# Fitting a nanobody to a helical site on an XkdX family protein

The site on this XkdX family protein from Bacillota poses a problem of mixed chemistry. Its helices display aromatic rings close to charged and polar groups, so a binder has to cover nonpolar surface without stranding a charge away from water. The binder here is a 120-residue nanobody, mutated step by step, with each variant compared against the current lead. All structures and outcomes come from computation, and no affinity has been measured.

Target sequence: MTFKQAFFKIYDRKINAGEITFSQTGIKKDDFTRLCTEEGFVFDEETLEKISVTMKLTEAEKTMLSDTLEKDIVSK

Starting nanobody: QVQLQESGGGLVQAGGSLRLSCAASGSNIYFFINGWYRQAPGKQRELLASISSNGSTKYADSVKDRFTISRDNAKNTVYLQINSLKPEDTAVYYCNSAIIFSEDDKLAYWGQGTQVTVSS

Folding the sequences together gives this model.
Amino acid sequence: MTFKQAFFKIYDRKINAGEITFSQTGIKKDDFTRLCTEEGFVFDEETLEKISVTMKLTEAEKTMLSDTLEKDIVSK
Amino acid sequence: QVQLQESGGGLVQAGGSLRLSCAASGSNIYFFINGWYRQAPGKQRELLASISSNGSTKYADSVKDRFTISRDNAKNTVYLQINSLKPEDTAVYYCNSAIIFSEDDKLAYWGQGTQVTVSS
């Protein structure tokens, strides 16, 4: 599972459940667009730390994302 | 750059069926919300169906029993099965791939459309 796949699994669930909105995440629109359109793009650490709070990530969700970051870096 | 190409339209008698295809290139459609719309002459473009990254689907009430959206990630293609067609379904059908920031703030990539004409 890539970082994008893990992120969108969490994001779509929380959006659809009404738990968050895009604006509440604090993600820059350009960065979100790059995540969707650029192969290999991942958020920087500042953004990752921010969304752990703003998206109300559980420890399991944080682990899922961090595990993919190692795999994405290695595969690149 | 995301590029979308619709196909599968045409002329069909009332009661018939068509399968519309939306082939994507330049990006993986999995990471977008993918949708099918239609626009009849003199009317606004209307959303018919959408499918999110996790496979959740939504349908307009007017078509929910007759239309089915699906996605094949291996082929990077979105489909719309349109059954029990009526003359009022005559329109240009468009697919899109969208990034939604809010109800009023979206970035969408559109195909050129495929004509569906339903005769009585």
């Amino acid at each position: 599972m890539t970082f994008k796949q893990a992120f969108f699994k969490i994001y779509d669930r929380k959006i659809n459940a009404g738990e968050i909105t895009f604006s509440q995440t604090g993600i820059k629109k350009d960065d979100f667009t790059r995540l969707c359109t650029e192969e290999g793009f991942v958020f920087d650490e500042e953004t990752l730390e921010k969304i752990s709070v703003t998206m109300k990530l559980t420890e399991a969700e944080k682990t899922m994302l961090s595990d993919t970051l190692e795999k994405d870096i290695v595969s690149k | 750059q995301v590029q979308l190409q619709e196909s599968g339209g045409g002329l069909v008698q009332a009661g018939g069926s068509l399968r519309l295809s939306c082939a994507a290139s330049g990006s993986n459609i999995y990471f977008f919300i993918n949708g099918w719309y239609r626009q009849a002459p003199g009317k606004q473009r209307e959303l018919l169906a959408s499918i999110s990254s996790n496979g959740s689907t939504k349908y307009a009430d007017s078509v929910k029993d007759r239309f089915t959206i699906s996605r094949d990630n291996a082929k990077n293609t979105v489909y719309l099965q349109i059954n029990s067609l009526k003359p009022e379904d005559t329109a240009v059908y468009y697919c899109n791939s969208a990034i939604i920031f809010s109800e009023d703030d979206k970035l969408a990539y559109w195909g050129q459309g495929t004509q569906v004409t339903v005769s009585s």

Residues are numbered sequentially along each chain, without an antibody numbering scheme.

In the starting model, the nanobody's CDR1 lies against the target's Lys4, Gln5, Phe8, Cys36 and Thr37. CDR2 meets the target's Asp12, and CDR3 reaches its Phe22, Lys29, Phe32, Thr33 and Cys36.

## Beside the target's Lys29 and Asp12

Under D105G, in CDR3, predicted affinity for the target goes down sharply. The nanobody's Asp105 forms a salt bridge with the target's Lys29, whereas the glycine variant yields no reliable model of the complex. Losing the charge pair is a plausible cause, though glycine may also loosen the loop. The starting design remains the current lead.

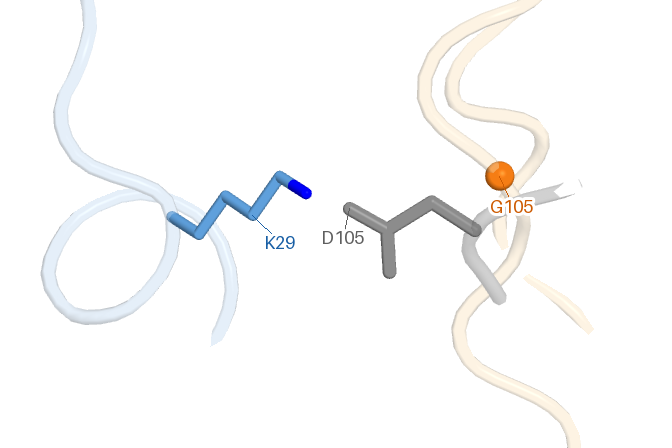
D105G beside the target's Lys29, with the old side chain in gray, the new one in orange and target residues in blue. Throughout, dashed lines are the polar contacts of just the one model drawn; the text counts only contacts that most of the models share.

When N54G is introduced into CDR2, predicted binding is greatly improved. Asn54 only grazes the target's Asp12 and Asn16, while Gly54 hydrogen-bonds to Asp12 through its backbone. The neighboring Ser53 gives up a hydrogen bond to Asp12 and packs against it instead. Glycine tolerates unusual backbone angles, which may help the loop settle around the carboxylate. This variant becomes the current lead.

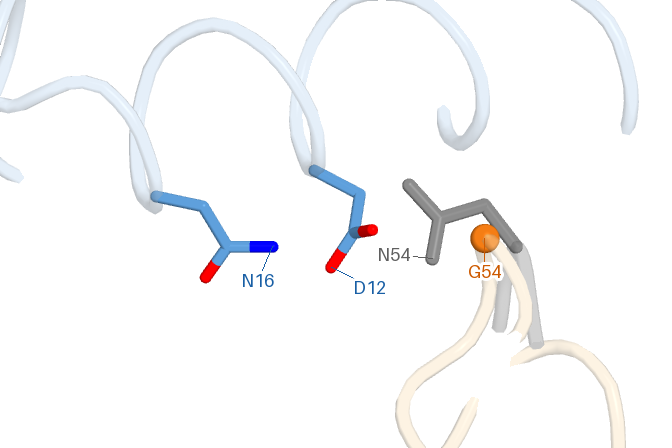
N54G with the target's Asp12 and Asn16.

As a result of D105Q, computed affinity decreases. The salt bridge to the target's Lys29 becomes a hydrogen bond from neutral glutamine. Together with the glycine result, this suggests that the lysine is better served by an opposite charge than by polarity alone. Asp105 stays.

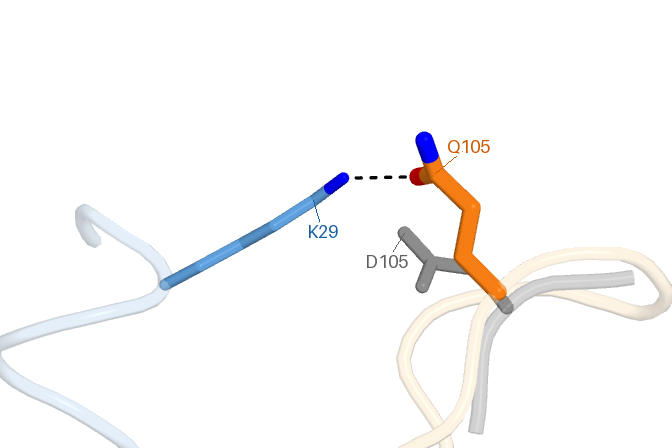
D105Q with the target's Lys29.

## Around the target's Cys36

Under I99S, in CDR3, modelled affinity falls steeply. Ile99 rests on the target's Phe32, Thr33 and Cys36, and with serine the complex cannot be placed with confidence. A small hydroxyl side chain is probably a poor cover for this largely nonpolar patch. Ile99 is retained.

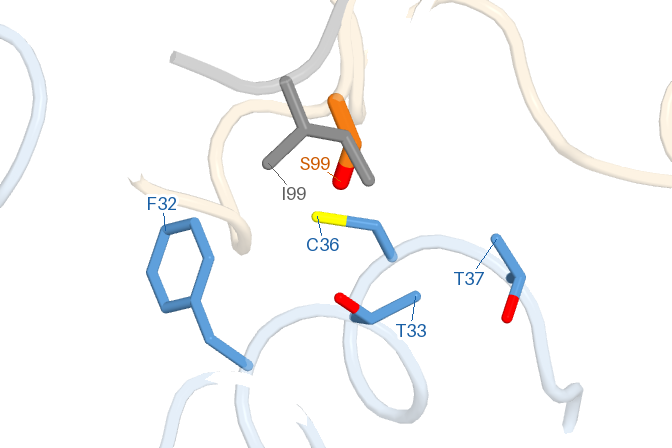
I99S, with the variant laid onto the earlier design's pose, near the target's Phe32, Thr33, Cys36 and Thr37.

When S27A is made in CDR1, predicted binding is left essentially unchanged. Ser27 hydrogen-bonds to the backbone of the target's Cys36 in the starting model, but in the current lead it only brushes Cys36 and Thr37. Alanine likewise brushes Cys36, so the hydroxyl appears to contribute little. The lead keeps serine.

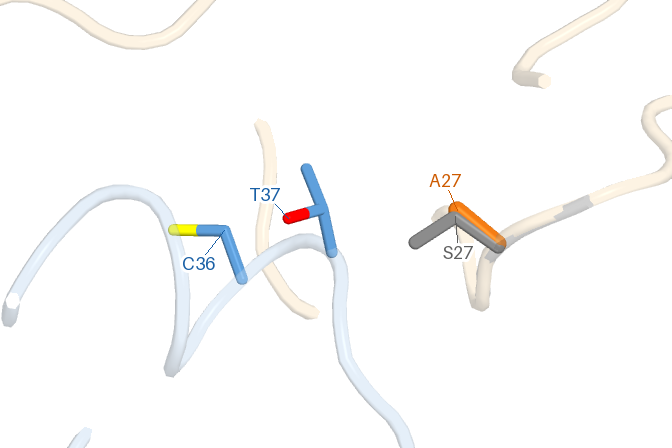
S27A beside the target's Cys36 and Thr37.

## The CDR2 loop

As a result of G54T, predicted affinity decreases. Thr54 preserves the backbone hydrogen bond to the target's Asp12 and adds packing against it. Elsewhere, the nanobody's Ser53 loses its packing on Asp12, and Asp105 gains packing on the target's Lys29. A branched side chain may restrict a turn that glycine makes easily. Gly54 stays.

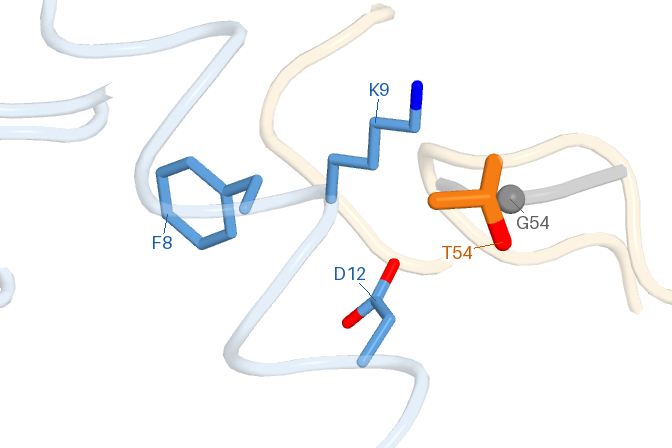
G54T with the target's Phe8, Lys9 and Asp12.

Under S52R, computed affinity goes up. Ser52 offers a hydrogen bond to the target's Asp12, whereas Arg52 forms a salt bridge with it and lies against both Asp12 and Asn16. The nanobody's Tyr30 also gains contact with the target's Phe8. Arginine seems to suit this spot because it supplies a complementary charge on a chain long enough to pack along the helix. The current lead now carries S52R and N54G.

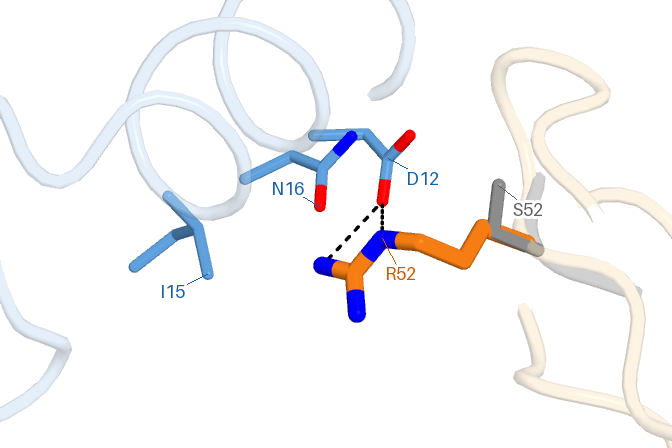
S52R with the target's Asp12, Ile15 and Asn16.

When G54Y is introduced into that lead, modelled binding is severely weakened. Tyr54 keeps the backbone hydrogen bond to Asp12 and reaches the target's Lys9 and Arg13, so the contacts alone do not explain the drop. Glycine has now outperformed asparagine, threonine and tyrosine, which suggests that backbone freedom or small size matters more here than added contact. The mutation is discarded.

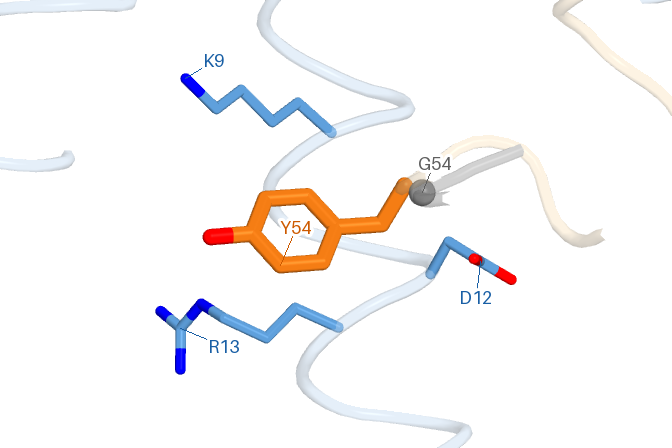
G54Y with the target's Lys9, Asp12 and Arg13.

As a result of R52Y, predicted affinity decreases sharply. The salt bridge disappears, and the ring makes only glancing contact with the target's Asp12 and Asn16. The nanobody's Tyr30 also loses its packing on Phe8, as does Ser53 on Asp12. Bulk is evidently no substitute for arginine's charge and flexible reach, and Arg52 is kept.

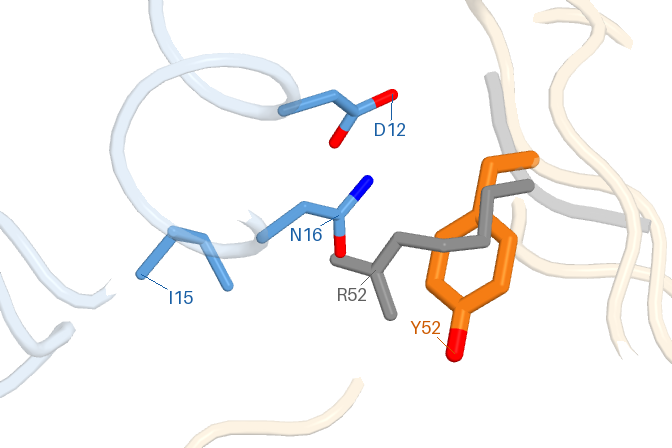
R52Y with the target's Asp12, Ile15 and Asn16.

## The hydrophobic side chains of CDR1 and CDR3

Under Y30F, in CDR1, computed affinity goes down. Both rings lie against the target's Gln5 and Phe8, so the contacts give no clear reason. The tyrosine hydroxyl may suit the partly polar surroundings, but that is conjecture. Tyr30 stays.

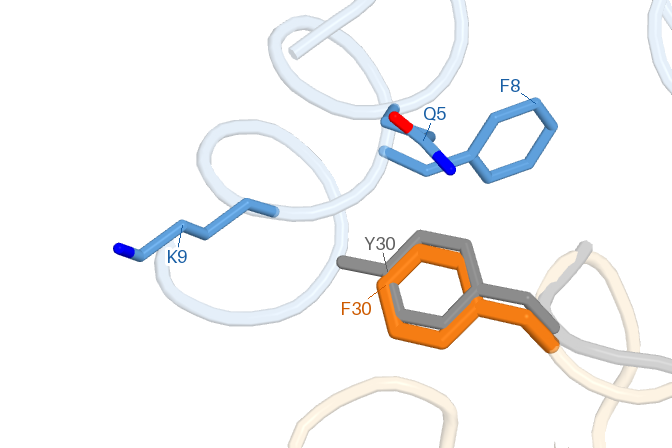
Y30F with the target's Gln5, Phe8 and Lys9.

When F101T is introduced into CDR3, predicted binding is greatly weakened. Phe101 sits against the target's Phe22, Lys29 and Phe32, and the threonine variant gives no trustworthy docked arrangement. A broad ring can meet both phenylalanines and the hydrocarbon part of the lysine, a span that threonine is probably too small to cover. Phe101 is retained.

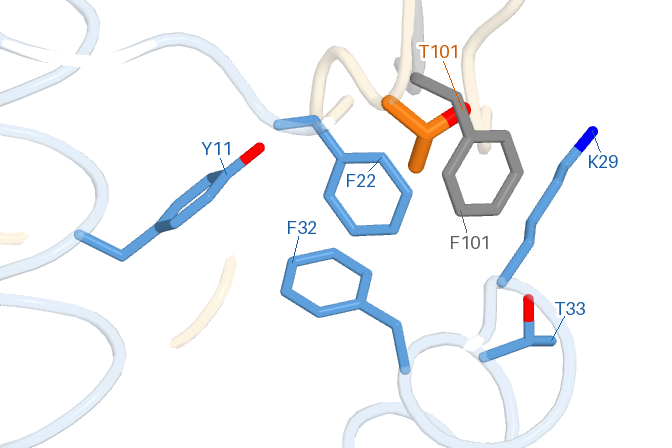
F101T with the target's Tyr11, Phe22, Lys29, Phe32 and Thr33.

As a result of I100T, modelled affinity decreases steeply. Either side chain makes only marginal contact with the target's Tyr11, and the nanobody's Ser27 even gains a hydrogen bond to the backbone of the target's Thr37. These contacts do not account for the loss. Ile100 may instead support the loop shape that positions Ile99 and Phe101, and it remains in the lead.

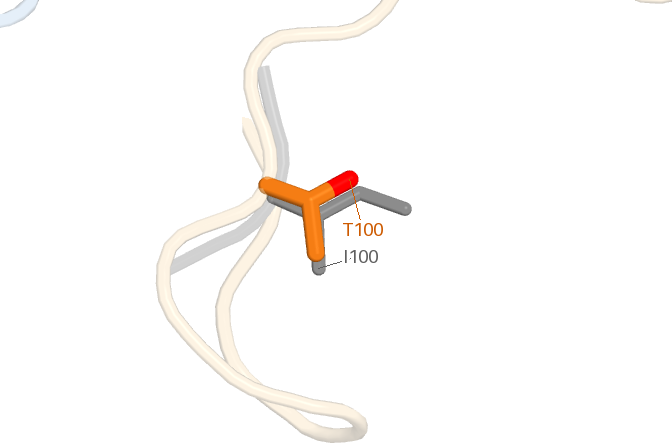
I100T, with no target residue close enough to be drawn.

Under F101Y, predicted affinity holds steady. Tyrosine preserves the packing on the target's Phe22, Lys29 and Phe32 and adds a hydrogen bond to Thr33. The new bond may only repay the cost of taking the hydroxyl out of water. The ring appears to be what counts, and the lead keeps phenylalanine.

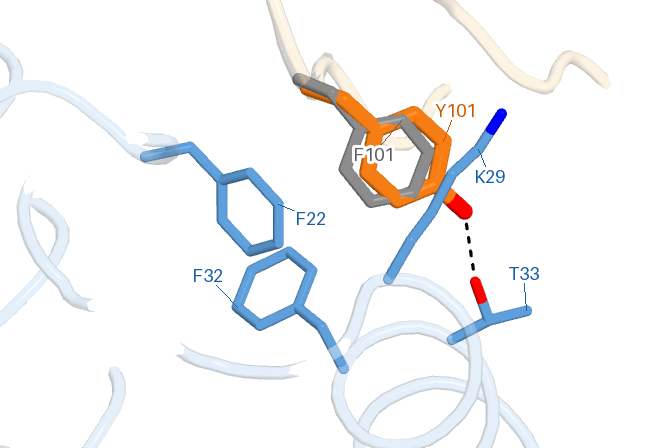
F101Y with the target's Phe22, Lys29, Phe32 and Thr33.

When I99M is introduced, computed binding is much weaker. Methionine meets the same target residues as isoleucine, namely Phe32, Thr33 and Cys36, but the nanobody's own Phe32 loses its packing on the target's Thr37. With serine also faring badly, the position seems to need isoleucine's compact, branched shape as well as its hydrophobicity. Ile99 stays.

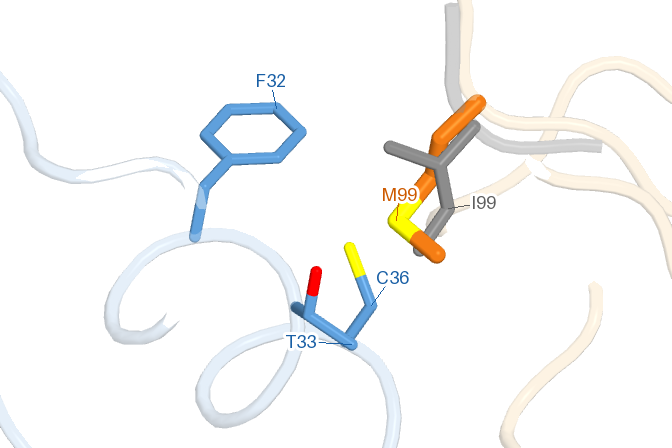
I99M with the target's Phe32, Thr33 and Cys36.

## Around the target's Phe8 and Phe32

As a result of S53R, in CDR2, predicted affinity decreases. Ser53 packs on the target's Asp12, while Arg53 forms a salt bridge with it and leans on Phe8. Meanwhile, the nanobody's Arg52 loses both its salt bridge and its packing with Asp12, and Tyr30 loses contact with Phe8. The adjacent arginines appear to compete for the same carboxylate. Serine is retained.

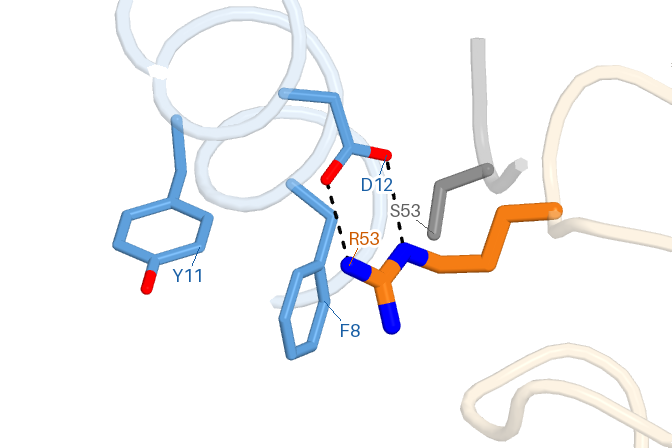
S53R with the target's Phe8, Tyr11 and Asp12.

Under F31Y, in CDR1, modelled affinity goes up. Phe31 lies against the target's Lys4, Gln5, Phe8 and Cys36, and Tyr31 keeps these contacts apart from Gln5. No new hydrogen bond appears, so the contacts leave the gain unexplained. A hydroxyl may simply be more comfortable near polar side chains and solvent. F31Y joins the current lead.

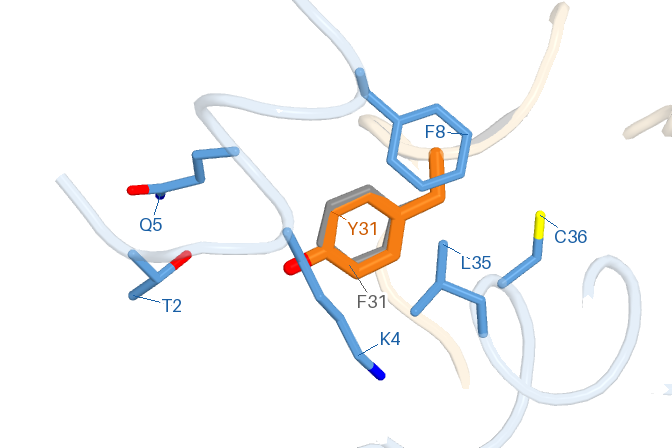
F31Y with the target's Thr2, Lys4, Gln5, Phe8, Leu35 and Cys36.

When F101Y is tried again, now alongside Tyr31, predicted binding is left essentially unchanged. The ring again lies on the target's Phe22, Lys29 and Phe32, and its hydroxyl bonds to Thr33. The two aromatic residues look interchangeable in both backgrounds, and Phe101 stays.

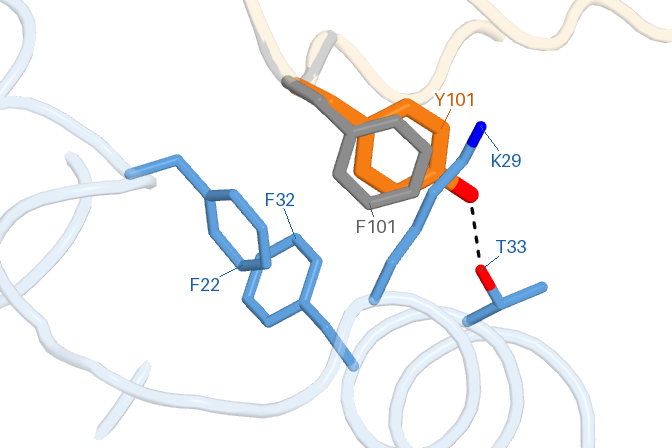
F101Y in the Tyr31 background, with the target's Phe22, Lys29, Phe32 and Thr33.

## The whole interface

The best design overall carries F31Y, S52R and N54G. It is predicted to bind far better than the starting nanobody, and its interface is modelled with confidence.

Final nanobody: QVQLQESGGGLVQAGGSLRLSCAASGSNIYYFINGWYRQAPGKQRELLASIRSGGSTKYADSVKDRFTISRDNAKNTVYLQINSLKPEDTAVYYCNSAIIFSEDDKLAYWGQGTQVTVSS

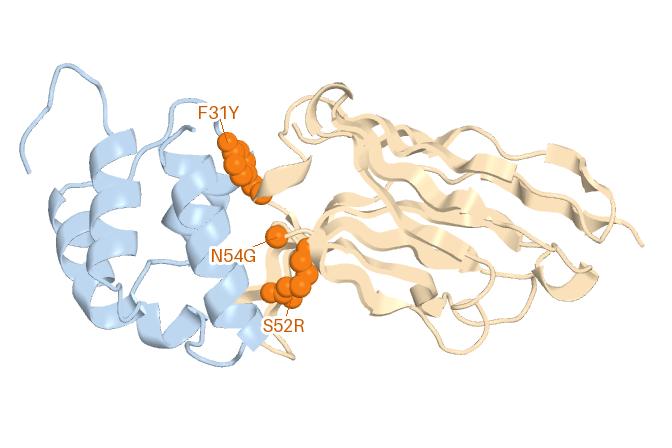
The final complex, with the target in pale blue, the nanobody in pale orange and the side chains that differ from the start as orange spheres.

The predictions favor a binder that covers the target's nonpolar patches with well-fitted side chains. Nanobody position 99 does best with isoleucine against the target's Phe32, Thr33 and Cys36. Position 101 needs an aromatic ring, either phenylalanine or tyrosine, against Phe22, Lys29 and Phe32. Ile100 is worth keeping despite its scant contact. Near the target's Phe8, tyrosine is preferred to phenylalanine at both 30 and 31. The nanobody's Phe32 and Tyr109 also pack on the target's Thr37, though neither is varied here.

The models also favor an opposite charge for each of the target's Asp12 and Lys29, supplied by Arg52 and Asp105. Beside Arg52, serine at 53 and glycine at 54 complete the fit around Asp12, while position 27 accepts serine or alanine. The changes they disfavor are neutralizing either charged partner, adding a competing arginine at 53, placing a side chain at 54, substituting methionine at 99, and putting small polar residues at 99 to 101.